Variants of a minibinder against phosphatidylethanolamine-binding protein

The target is phosphatidylethanolamine-binding protein from Neoptera: MTLETKFKNEQIIPDVVDEAPRSTLVVTFGTLQVDLGNELTPTQVQSPPSVAWWPEDNSYYTLVFTDPDAPSRANPIRREFLHWLVGNIPGGDVSKGEVLAEFLSSAPPKDSDLHRYTFLLYKQKGKIEFEEKRIPDTTREGRRHFSARKFAGKYGFGAAVAGNYYVAQWDEYVEEVNKKLAGT

The starting binder is: GLEAEIRALRERLMGELHAFVRRANREFVRDVGKVDAELDEIKAAHGPAPAAARRDHKRRTQKHEGKYARQVRKEAILSFRELKRQEAALRAR

Folding the sequences together gives this model.
Amino acid sequence: MTLETKFKNEQIIPDVVDEAPRSTLVVTFGTLQVDLGNELTPTQVQSPPSVAWWPEDNSYYTLVFTDPDAPSRANPIRREFLHWLVGNIPGGDVSKGEVLAEFLSSAPPKDSDLHRYTFLLYKQKGKIEFEEKRIPDTTREGRRHFSARKFAGKYGFGAAVAGNYYVAQWDEYVEEVNKKLAGT
Amino acid sequence: GLEAEIRALRERLMGELHAFVRRANREFVRDVGKVDAELDEIKAAHGPAPAAARRDHKRRTQKHEGKYARQVRKEAILSFRELKRQEAALRAR
């Protein structure tokens, strides 16, 4: 199935974006690839992934990693939860970008069913002075009620040039994430 | 027309990149599997693995992860450059 068909069937269009990304973003957690809705576990996705795409010369990119299903897909009252946000990425190397929200691994609540963890890559029109307060990986504050749609609109990005997603549900690693965020 | 040809070119080259990534990932999984097996042999022979063996296992796994990530990033760049070359040739006709 095509990227567009997957995004429509799983309602990422319109829950997160209005248009399908133009290509599939290459996202790899350790030995596992993200592949348009495959299930991965919080344990498997605990560290930042390798990310790759087709980088245009002299271009800057913004990477968004977000969960529209917070606290659950059935009742997403905190939609979206922002997991990672990196702007001003020069070329294809995320590690050289400006981190706006540090990577926070998937931590879906127990008994909240599958969450659609979505990656979106936007091409910037040029280098940006982002207004957003920076969010460390030690807090949920500032991550709730994120809107990839509104963020992209605010900075004039247009449709994502690449994207991907996986689904995940609770496993015991979520307790380690909760502990980290509780300050102990 | 031209736009249909460009779309077809993009699809073909993206498919080739994904095929490369799948092959590189299979090699990566195989390589990490060997590192895992070596640690398992130490555990079977001696019980819990010594700290040095665990650190070595982590270091070698991280090396394979880094190699895989670099291979994929390099191939994505090369694939995109090839796309731009072929796209320009189509537009010049």

All structures and binding effects here are computer predictions, not measurements.

Q: What does A69L, in the binder's second helix, do to the starting design?

A: It is predicted to impair binding. A69 only grazes target S50, and with leucine the binder has no reliable placement on the target. There may be too little room here for so large a side chain. The start remains the running best.

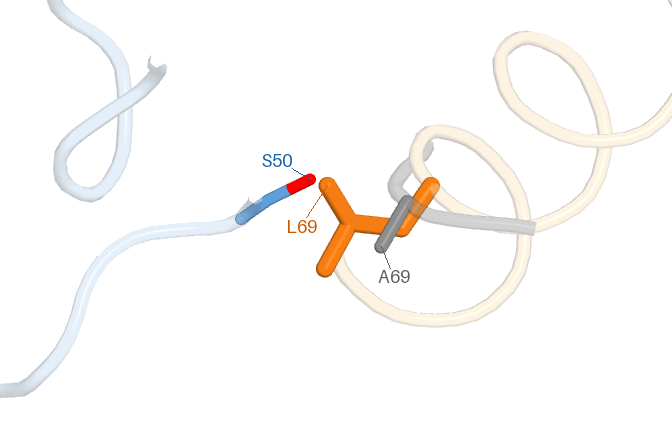
A69L near target S50, with the mutant overlaid on the earlier pose, the old side chain in gray, the new one in orange and the target residue in blue. In every panel, a dashed line is a polar contact in that particular model; some don't hold up in repeat predictions, and the text doesn't count them.

Q: How does R10F, in the first helix, compare with the start?

A: This mutant ranks worse. R10 makes only glancing contact with target W54. Phenylalanine could in principle lie against that tryptophan, but the modelled complex is uncertain, which suggests that a hydrophobic ring alone is not enough here.

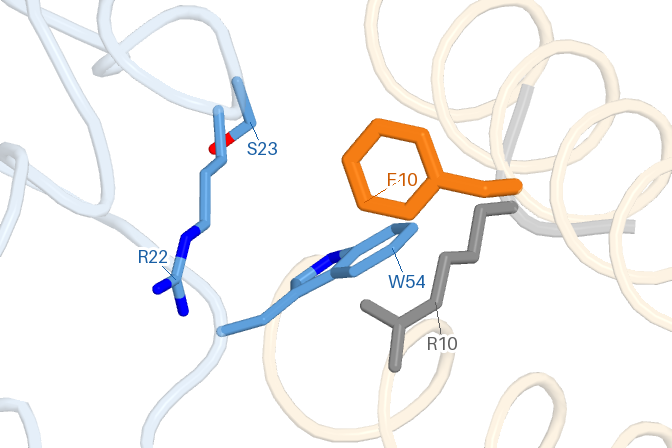
R10F beside target R22, S23 and W54.

Q: S79V puts a small hydrophobic side chain in the second helix. What follows?

A: The change is expected to reduce affinity sharply. S79 forms a hydrogen bond to target W54, which valine's side chain cannot do, and no dependable pose emerges for the mutant. The missing hydroxyl is a likely cause, though the added bulk may also matter.

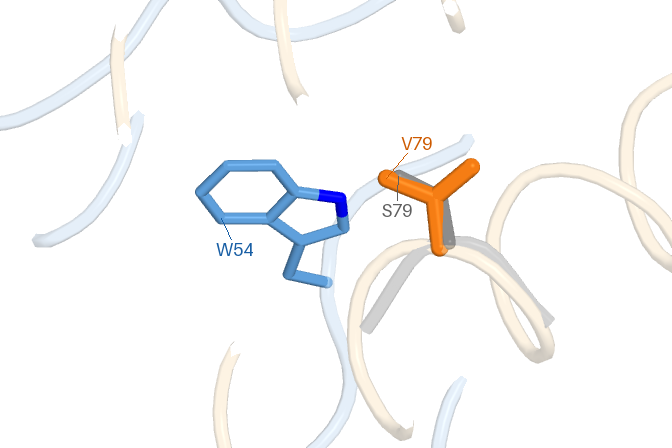
S79V and target W54, with the mutant superimposed on the earlier pose.

Q: What is the effect of R10Y?

A: It is predicted to boost binding greatly and becomes the running best. Where arginine only brushes target W54, tyrosine packs against it. Farther along the helix, binder H18 and N25 gain hydrogen bonds to the backbone of target T24 and T31, respectively. Since phenylalanine ranks worse, the hydroxyl seems to matter along with the ring, although the contacts show no hydrogen bond that explains why.

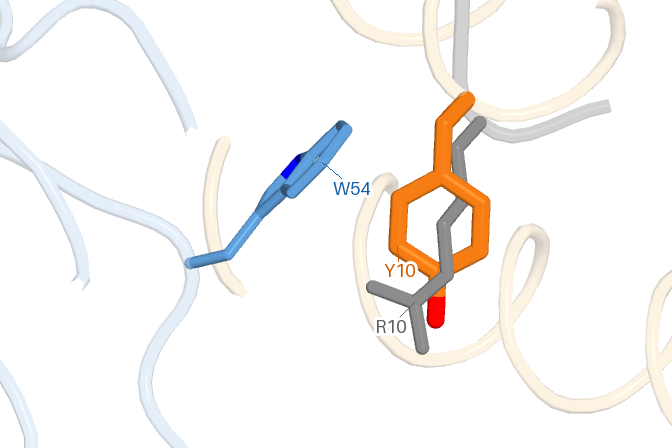
R10Y next to target W54.

Q: With Y10 carried forward, how does Y68K in the second helix fare?

A: It ranks worse. Y68 rests against target T28 and hydrogen-bonds to it, whereas lysine bonds to target S50 and the binder shifts. Binder H18 loses its hold on target T24, and binder N25 trades its backbone bond at target T31 for bonds at T28 and G30. The tyrosine probably helps keep the helices aligned on the target.

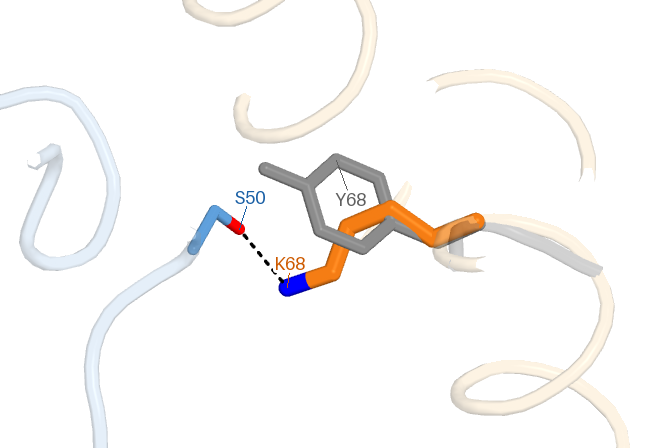
Y68K and target S50, with the old binder laid onto the new pose.

Q: H18T replaces a ring in the first helix with a short polar side chain. What is the result?

A: Binding is predicted to diminish. H18 lies against target T24 and V26 and bonds to the T24 backbone, while threonine only skims target V26 and Q33. Binder N25 also loses its contacts with target T31 and Q33, and binder F28 leaves target G30. Threonine seems too short to anchor this stretch of helix.

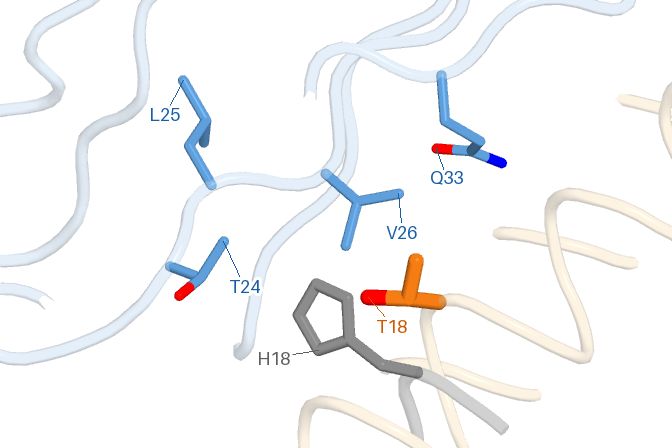
H18T among target T24, L25, V26 and Q33.

Q: What happens when N25Q lengthens an amide side chain in the first helix?

A: The mutant ranks far worse. N25 hydrogen-bonds to the backbone of target T31 and sits against target Q33, but with glutamine the binder cannot be placed with confidence. A backbone partner has little freedom to adjust, so the extra methylene may carry the amide out of bonding position.

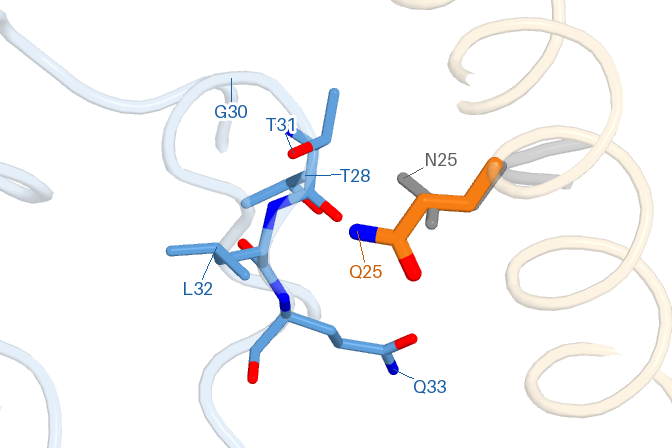
N25Q with target T28, G30, T31, L32 and Q33.

Q: Where does R73H, in the second helix, rank?

A: It ranks far worse than the running best. R73 lies against G92 and D93 in a target loop. Histidine keeps that packing and adds a hydrogen bond to the G92 backbone, so the contacts alone do not explain the drop. One possibility is that acidic D93 favors a positive charge, which histidine mostly lacks.

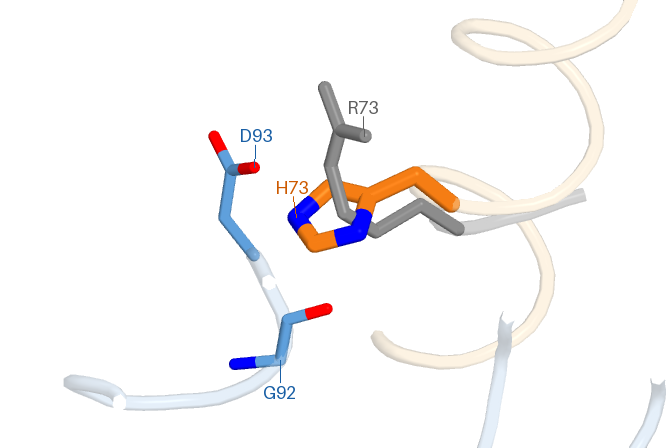
R73H beside target G92 and D93.

Q: L83F introduces an aromatic ring late in the second helix. What does it do?

A: It is expected to enhance affinity, and it joins R10Y in the running best. Both leucine and phenylalanine contact target W54, but in the mutant binder L13 and S79 also gain packing against it. The broad, flat ring plausibly makes a snugger pocket around the tryptophan.

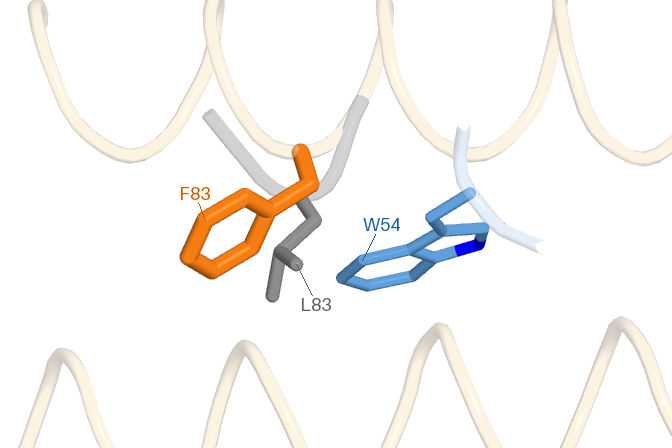
L83F alongside target W54.

Q: How does the binder respond to L17I, an exchange of isomers in the first helix?

A: The change is predicted to impair binding severely. L17 has only marginal contact with target W54, and the mutant gives no trustworthy pose, so the contacts offer little explanation. Isoleucine branches closer to the backbone, which might disturb the helix or the packing of its neighbors.

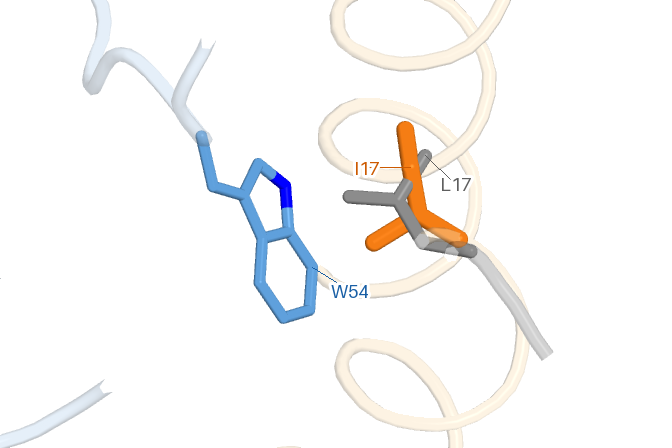
L17I near target W54.

Q: What does N25H do in the first helix?

A: Predicted binding is about the same, so N25 stays. Histidine reproduces the hydrogen bond to the backbone of target T31 and the packing against target Q33. Elsewhere, binder Y68 gains a hydrogen bond to target Q33 and binder R81 a salt bridge to target D57, while binder V29 loses target T31. Histidine may mimic asparagine's bonding geometry better than the more flexible glutamine does.

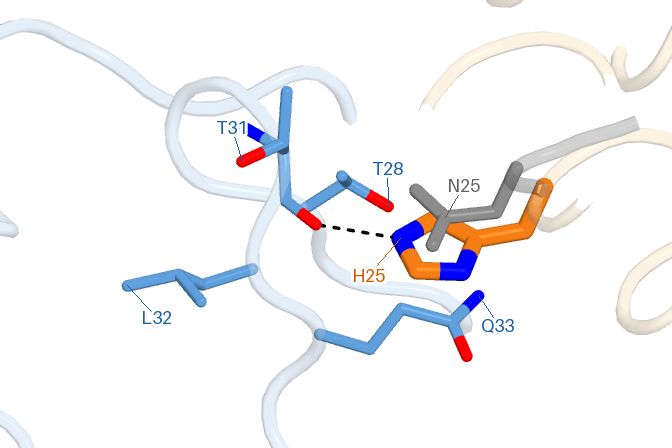
N25H with target T28, T31, L32 and Q33.

Q: How does A69T compare with the running best?

A: The two rank about equally, and alanine is kept. Threonine turns a light touch on target S50 into steady packing, without a predicted benefit. Taken with A69L, this suggests that the position tolerates a modest increase in size but not a leucine.

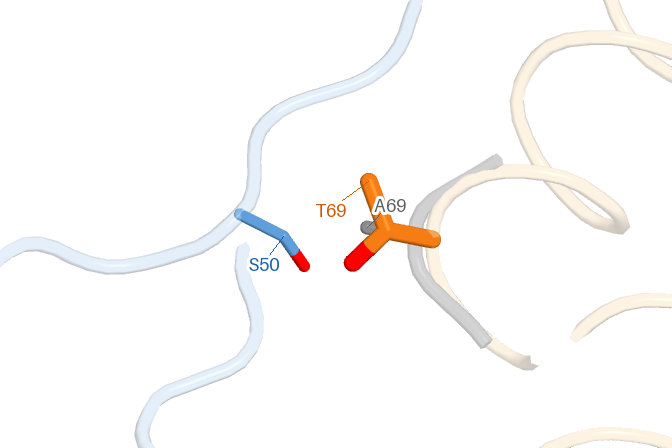
A69T next to target S50.

Q: A19E adds a negative charge to the first helix. What is the outcome?

A: It is expected to reduce affinity. Neither alanine nor glutamate keeps any steady contact with the target, so the interface gives no direct explanation. An effect on the binder's own structure, or on longer-range electrostatics, is possible.

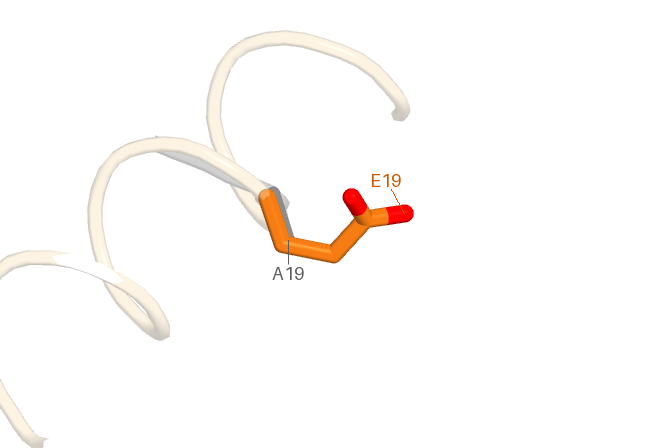
A19E, with no target residue close enough to be drawn.

Q: What happens with Y10S, which keeps a hydroxyl without the ring?

A: This mutant is predicted to diminish binding greatly. Y10 packs against target R22 and W54. Serine still touches W54 but no longer reaches R22, and binder S79 loses its packing on the tryptophan. Together with R10F, this suggests that the position needs both tyrosine's ring and its polar tip.

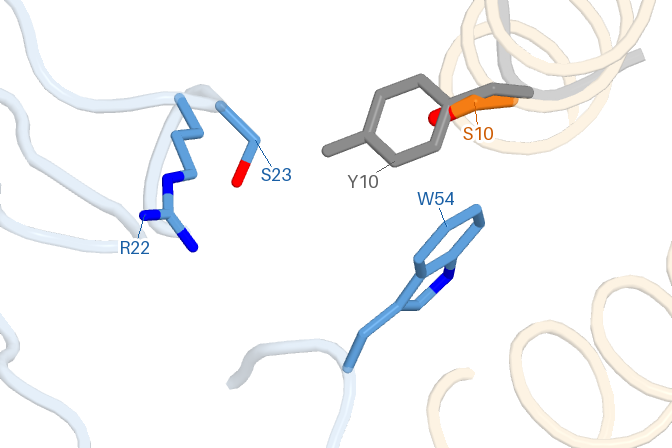
Y10S beside target R22, S23 and W54.

Q: How does M14V, one turn along the same helix, fare?

A: It ranks far worse. M14 lies against target S23 and W54, while the valine mutant has no convincing bound arrangement. A long, flexible methionine can mold itself to both residues, a span that short, branched valine probably cannot cover.

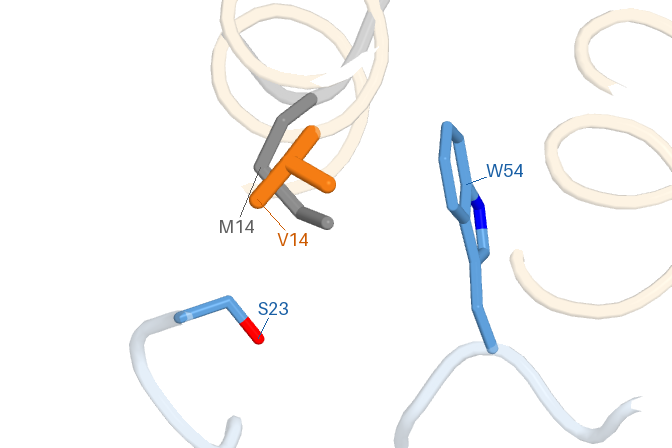
M14V with target S23 and W54.

Q: What is predicted for the neighboring change, L13I?

A: It is predicted to impair binding. Isoleucine contacts target W54, as leucine does, but binder S79 no longer packs against that residue. The two isomers are similarly hydrophobic, so shape is the likely difference, with the relocated branch loosening the fit around the tryptophan.

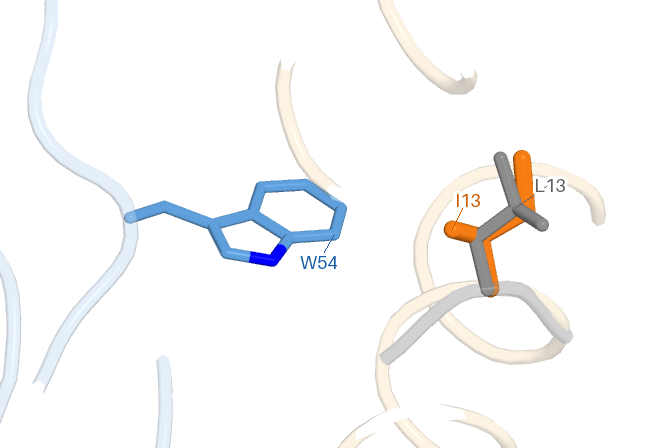
L13I alongside target W54.

Q: F28L trades an aromatic side chain in the first helix for an aliphatic one. What follows?

A: The change is predicted to improve binding and is carried into the running best. F28 covers G30 and T31 in a target loop. Leucine keeps only the contact with T31, and binder E65, from the second helix, now packs against target G30. The smaller side chain may let this loop settle more comfortably against both helices.

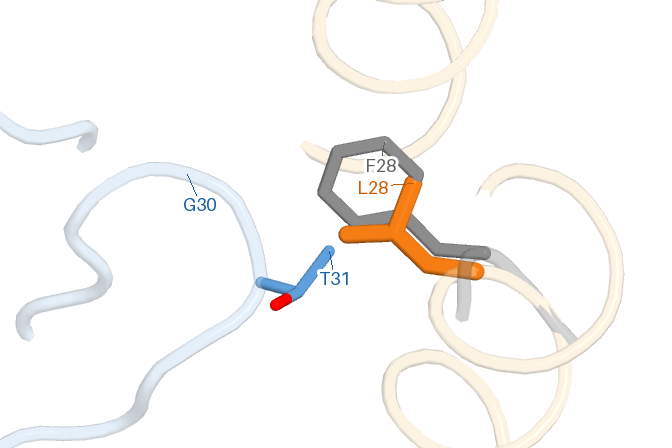
F28L beside target G30 and T31.

Q: What does R81N, which removes a positive charge from the second helix, do?

A: Affinity is expected to stay about the same, and R81 is retained. Neither side chain has a lasting contact with the target. The salt bridge to target D57 seen in the N25H mutant is not a steady feature of the running best, so there is probably little to lose.

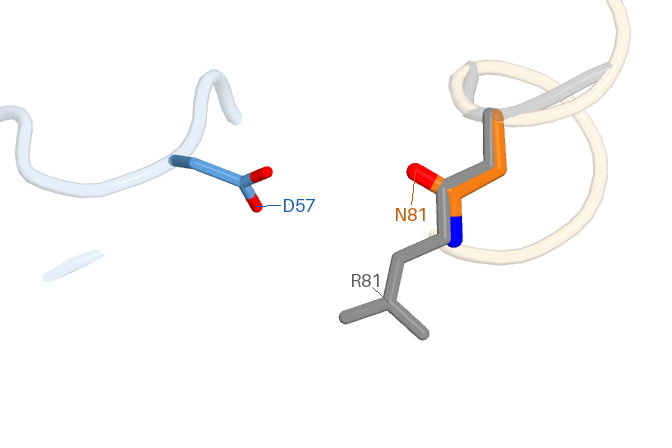
R81N and target D57.

The best design overall carries R10Y, F28L and L83F. It ranks far better than the start, and its interface is predicted with confidence. Its sequence is: GLEAEIRALYERLMGELHAFVRRANRELVRDVGKVDAELDEIKAAHGPAPAAARRDHKRRTQKHEGKYARQVRKEAILSFREFKRQEAALRAR

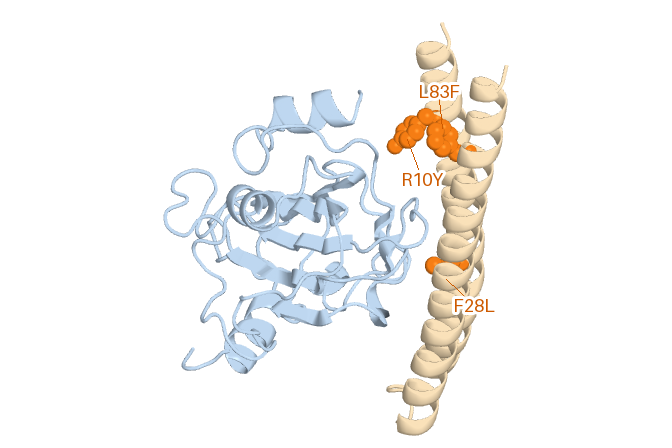
The whole final complex, with the target in pale blue, the binder in pale orange and the side chains that differ from the start as orange spheres.

The predictions favor a binder that closely surrounds target W54. From the first helix, that means tyrosine at position 10, which also reaches target R22, leucine at 13 and a long, flexible methionine at 14, with leucine kept at nearby 17. From the second, it means a small hydrogen-bonding serine at 79 and phenylalanine at 83. Binder F80 and I77 extend this patch over target P55, though neither is varied here.

Along target T24 to Q33, the predictions favor polar groups with suitable reach and geometry: histidine at binder position 18 and asparagine or histidine at 25 to bond to the target backbone, and tyrosine at 68 to bond to target T28. Leucine suits binder position 28 better than phenylalanine, and arginine at 73 forms a salt bridge with target D93 in the final model.

The predictions disfavor valine or isoleucine where they are tried around target W54, a side chain at binder position 10 that offers only a ring or only a hydroxyl, and glutamine at 25. They also argue against shortening binder H18, giving up the ring of Y68 or the charge of R73, and placing leucine at 69 or glutamate at 19.